# Interface edits in a minibinder against an SRPBCC family protein

The starting design was a helical minibinder of 79 residues, modelled with its first two helices against an SRPBCC family protein from Streptosporangiaceae.

Target sequence: MHDDLLRAVMAAASAFSEAGRDLYLDFHPDIRRWSPITDLVGKVRLGVSYTLPDGRELVCEVRLRPHGPAWTVDGTVDLDGEELLLLPEGPEDLLGHYTEQVLEPARRHLDEALRGLANPG

Starting design: FVEAVKEGIELARKKYREFQKLGRIDDFDYDKVIAWIEIIMVFIEHYMPTSDDKAEYAKLLQEAENLKEDVIALYKEKN

Binder helix 2 supplied most of the interface. At its centre, W36 hydrogen-bonded to target S14 and the M10 backbone, while F43 sat among target L5, L6, V9 and W71. Binder F28 met target R21 and W34 at one end, and binder H46 and Y47 reached target W71 at the other. From helix 1, E7 formed a salt bridge with target R7.

All structures and binding effects described here were computed, not measured. Each variant was made from the best design so far, called the baseline, and compared with it. Edits always refer to binder residues.

## L11V and D31Y

The variant combining L11V and D31Y ranked worse than the baseline. L11 in helix 1 had grazed target M10, and D31 in helix 2 had grazed target W34 and P36. Neither replacement held a consistent contact, although binder K32 gained one with target S17. Such marginal changes did not explain the result.

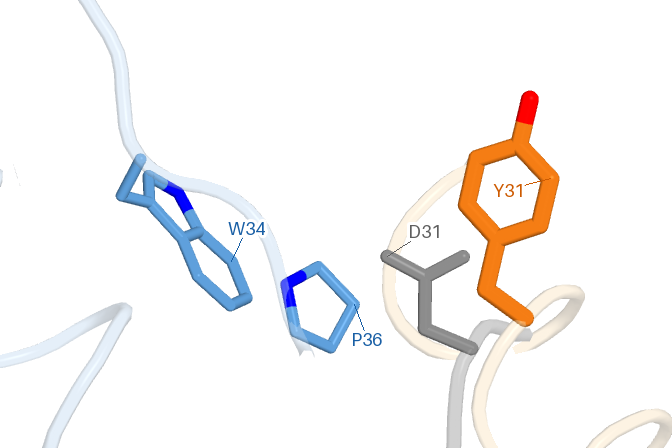
D31Y near target W34 and P36, with the old side chain gray, the new one orange and target residues blue. The close-ups each come from a single predicted structure, whose polar contacts are dashed; some don't hold up in repeat predictions, and the text doesn't count them.

## E38D

E38D was predicted to be tolerated, leaving the baseline unchanged. Both acids rested against L40 in a target loop, suggesting that this helix 2 position did not need the longer reach of glutamate.

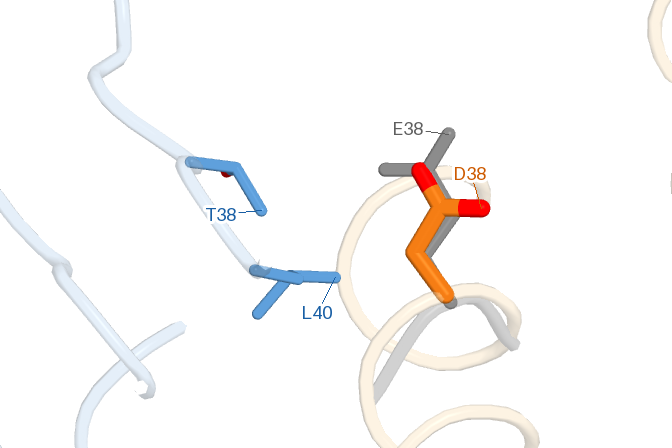
E38D beside target T38 and L40.

## F28M

F28M ranked level with the baseline and was not kept. Methionine retained the contacts with target R21 and W34 and lay against target S17, where phenylalanine had made a backbone hydrogen bond. Binder D26 gained a salt bridge with target R21. A flexible nonpolar chain apparently could replace the ring.

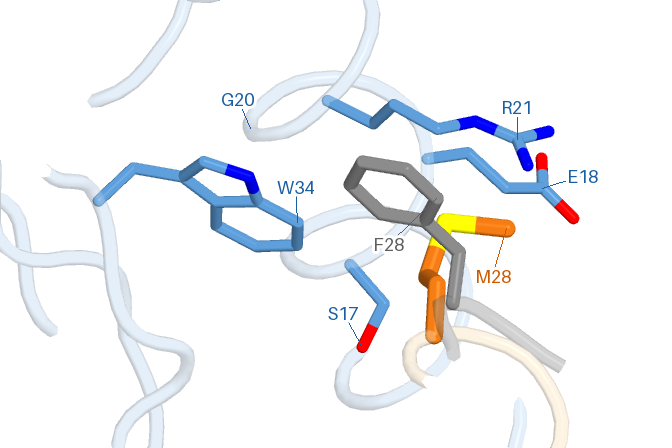
F28M with target S17, R21 and W34.

## W36M and F43V

Together, W36M and F43V were predicted to be severely damaging. The variant could not be placed reliably on the target, so its contacts were unknown. Methionine lacks the ring NH that lets tryptophan donate a hydrogen bond, and valine is probably too small to span target L5, L6, V9 and W71. Either loss, or both, may have been responsible.

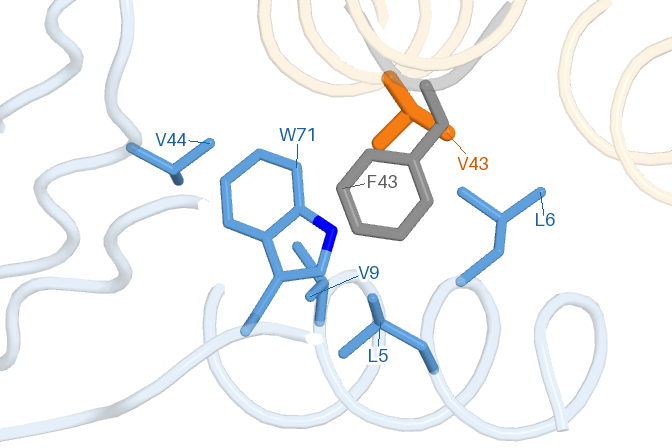
F43V with target L5, L6, V9, V44 and W71.

## K32L

K32L was superior by the score and became the baseline. Lysine at this helix 2 position had contacted target S14, whereas leucine covered A13, S14 and S17. These small residues plausibly offered a helical surface better suited to a compact nonpolar group than to a charged one. Nearby, binder D26 and D29 gained salt bridges with target R21, and binder F28 reached target Y24.

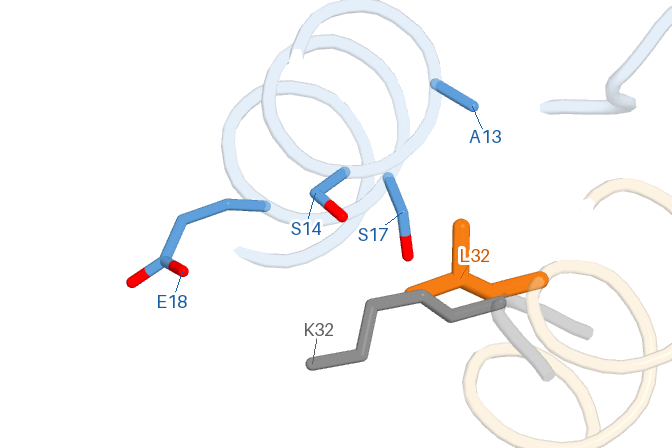
K32L against target A13, S14 and S17.

## E7D and V42E

With E7D and V42E, the design ranked worse. D7 preserved the salt bridge with target R7, but E42 in helix 2 only brushed target L40, which valine had rested against. Binder F28 also lost target Y24. A charge beside a nonpolar leucine was a plausible cause, though the edits were not tested separately.

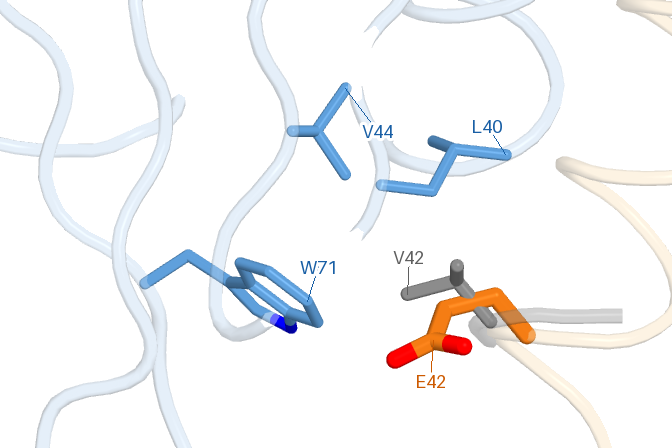
V42E near target L40, V44 and W71.

## D29E and A35S

The pair D29E and A35S made no clear difference to the ranking and was set aside. Position 29 lost its salt bridge with target R21, while serine turned a faint contact with target T38 into a hydrogen bond. Binder F28 lost target Y24 here too. These helix 2 changes may have cancelled, or each may have mattered little.

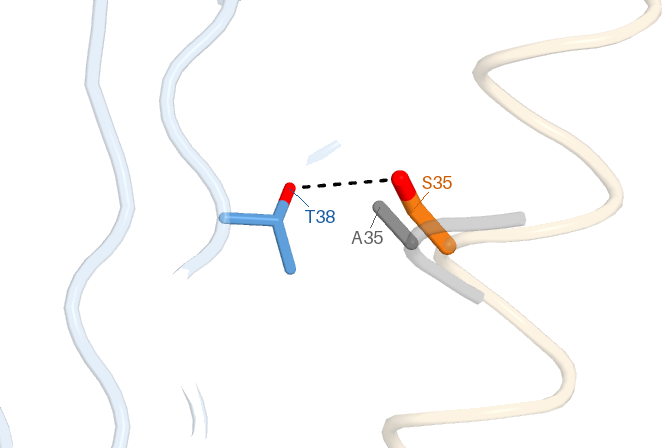
A35S beside target T38.

## D31V and H46S

D31V with H46S was inferior by the score. In this baseline, D31 formed a salt bridge with target R33 and touched P36; valine gave up the bridge and lay against target W34 and P36. H46 had contacted target P66 and W71 and hydrogen-bonded to the G68 backbone, whereas serine scarcely reached W71. Losing the ring's packing was one possible cause, but neither edit was isolated.

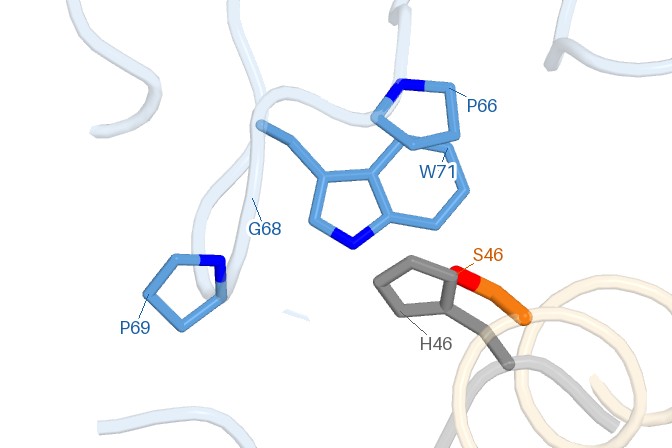
H46S with target P66, G68, P69 and W71.

## Y47Q

Y47Q ranked about the same as the baseline and was not retained. Tyrosine had touched target H2 and P69 and hydrogen-bonded to W71 and the P69 backbone, while glutamine made no lasting contact. The contacts did not explain why this loss cost so little.

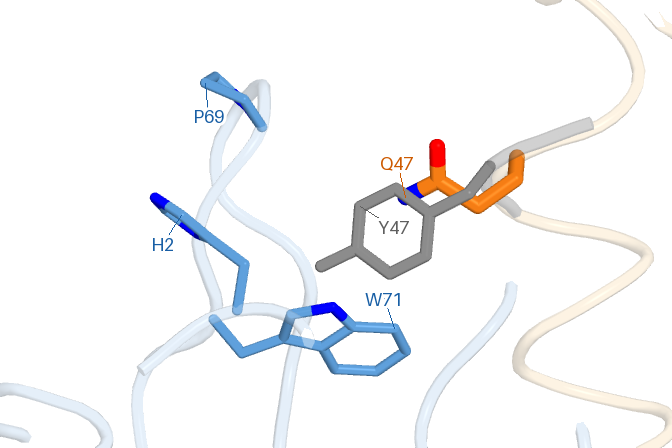
Y47Q near target H2, P69 and W71.

## D31G

D31G was predicted to be tolerated, and the baseline stood. Glycine lost both the salt bridge with target R33 and the contact with P36, so these appeared dispensable. The earlier setbacks involving position 31 therefore more likely came from the accompanying edits or from the side chains introduced there.

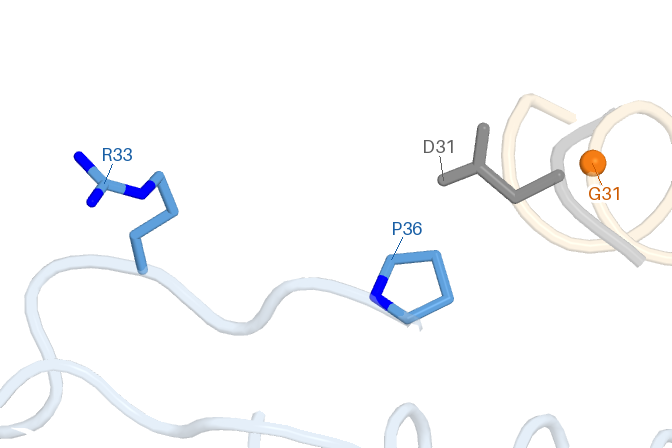
D31G near target R33 and P36.

## H46F

H46F was neither superior nor inferior by the score and was not adopted. Phenylalanine stayed against target P66 and W71 without the hydrogen bond to G68, and binder A35 gained contact with target P36. Taken with the serine variant, this suggested that a ring mattered more here than the hydrogen bond.

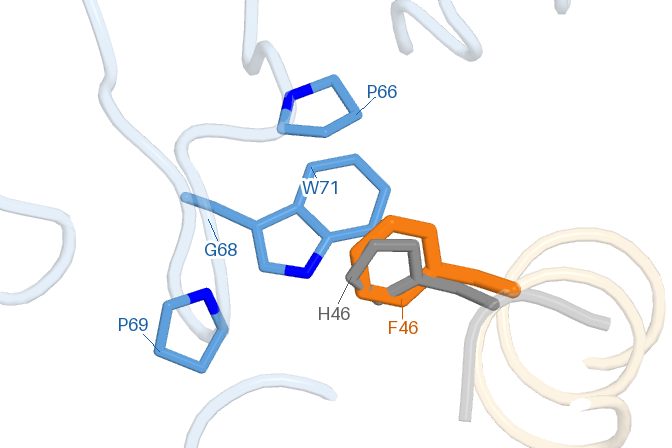
H46F with target P66, G68, P69 and W71.

## F28Q

F28Q left the ranking essentially unchanged and was not carried forward. Phenylalanine had contacted target G20, R21, Y24 and W34. Glutamine kept R21 and hydrogen-bonded to the target S17 backbone, perhaps offsetting the lost packing.

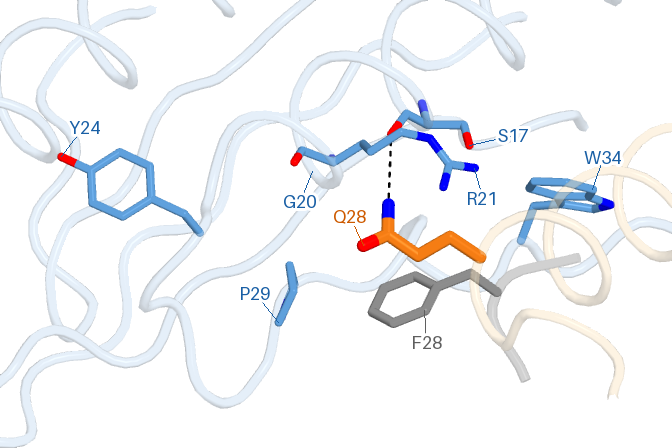
F28Q among target S17, G20, R21, Y24 and W34.

## G8A and K59R

G8A with K59R was predicted to be advantageous, and both entered the baseline. G8 in helix 1 had hardly reached target M10, whereas alanine settled against L6 and M10. Position 59 in helix 3 made no persistent target contact with either side chain.

Alanine may have filled a small hydrophobic gap and stabilized its helix, although a contribution from R59 could not be excluded. The gain came despite the loss of binder F1's backbone hydrogen bond to target D3, binder D26's bridge to target R21 and binder F28's contact with target Y24.

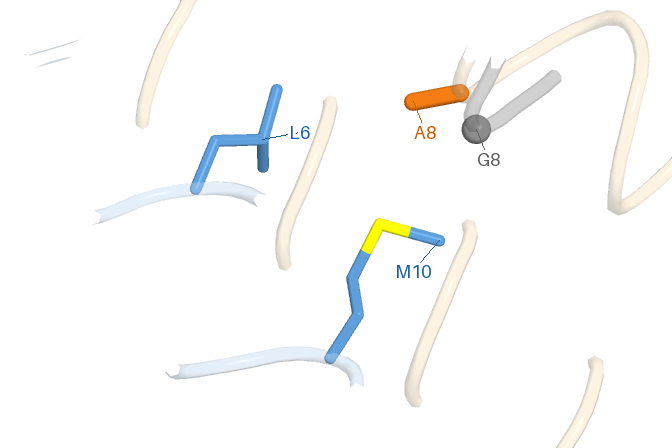
G8A facing target L6 and M10.

## E38W

The E38W variant ranked alongside the baseline and did not replace it. Tryptophan kept the contact with target L40 and added T38. As with aspartate earlier, the position seemed insensitive to side-chain size.

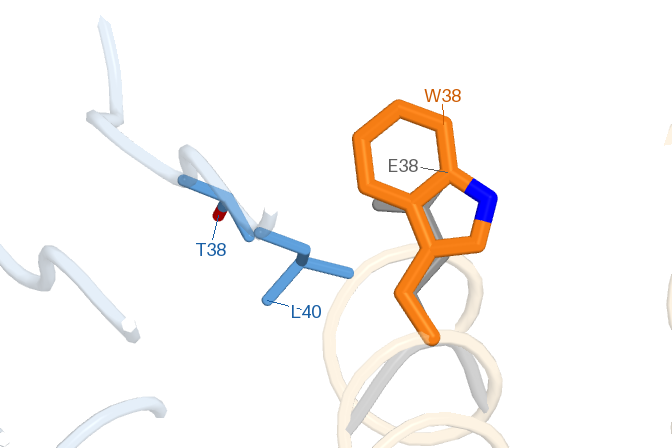
E38W beside target T38 and L40.

## A4I

A4I in helix 1 was predicted to be tolerated but was not kept. Alanine had touched target D3, and isoleucine extended to L6 and R7 as well. Binder D26 regained its bridge to target R21, but binder A8 lost target L6, so the added bulk may simply have redistributed the packing.

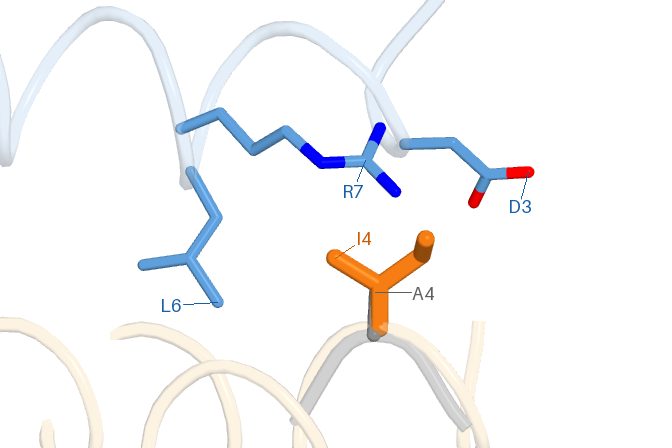
A4I with target D3, L6 and R7.

## F1M

F1M ranked better and became the baseline. The N-terminal phenylalanine had lain against target H2, D3 and L6. Methionine kept H2 and made a backbone hydrogen bond to D3. Binder D26 recovered its salt bridge with target R21, while binder Y47 lost target H2. A flexible side chain may have let the terminus settle more easily, though the contacts offered no clear explanation.

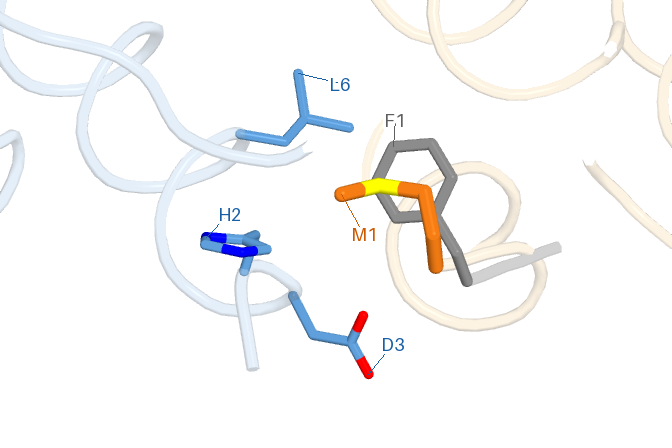
F1M near target H2, D3 and L6.

## The final design: F1M, G8A, K32L and K59R

The best design carried these four edits. It ranked far better than the start, and its interface was predicted with confidence.

Final sequence: MVEAVKEAIELARKKYREFQKLGRIDDFDYDLVIAWIEIIMVFIEHYMPTSDDKAEYARLLQEAENLKEDVIALYKEKN

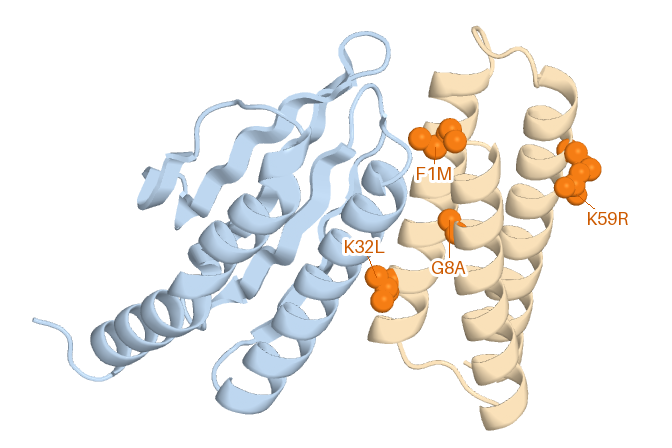
The final complex, with the target pale blue, the binder pale orange and side chains that differ from the start as orange spheres.

## What the target wants from a binder

The predictions favored a largely nonpolar face along the target helix running from L5 to S17. Binder W36 and F43 appeared central, although they were tested only together, and I39 and I40 lay alongside them against target V9 and M10. Leucine was preferred to lysine at binder position 32, and methionine to phenylalanine at 1. Alanine at 8 was favored in combination with R59.

Around this core, the predictions were consistent with a nonpolar residue at binder position 42 for target L40, and a ring at 46 for target P66 and W71. Binder acids at 7, 26 and 29 paired with target R7 and R21, though their individual value was not established. Binder positions 4, 28, 31, 38 and 47 accepted substitutions without predicted gain, so extra contacts alone were a poor guide.

The changes to avoid, all inferred from paired edits, were shrinking both central aromatics and, less certainly, placing a charge at 42, a small polar residue at 46, valine at 11, or tyrosine or valine at 31.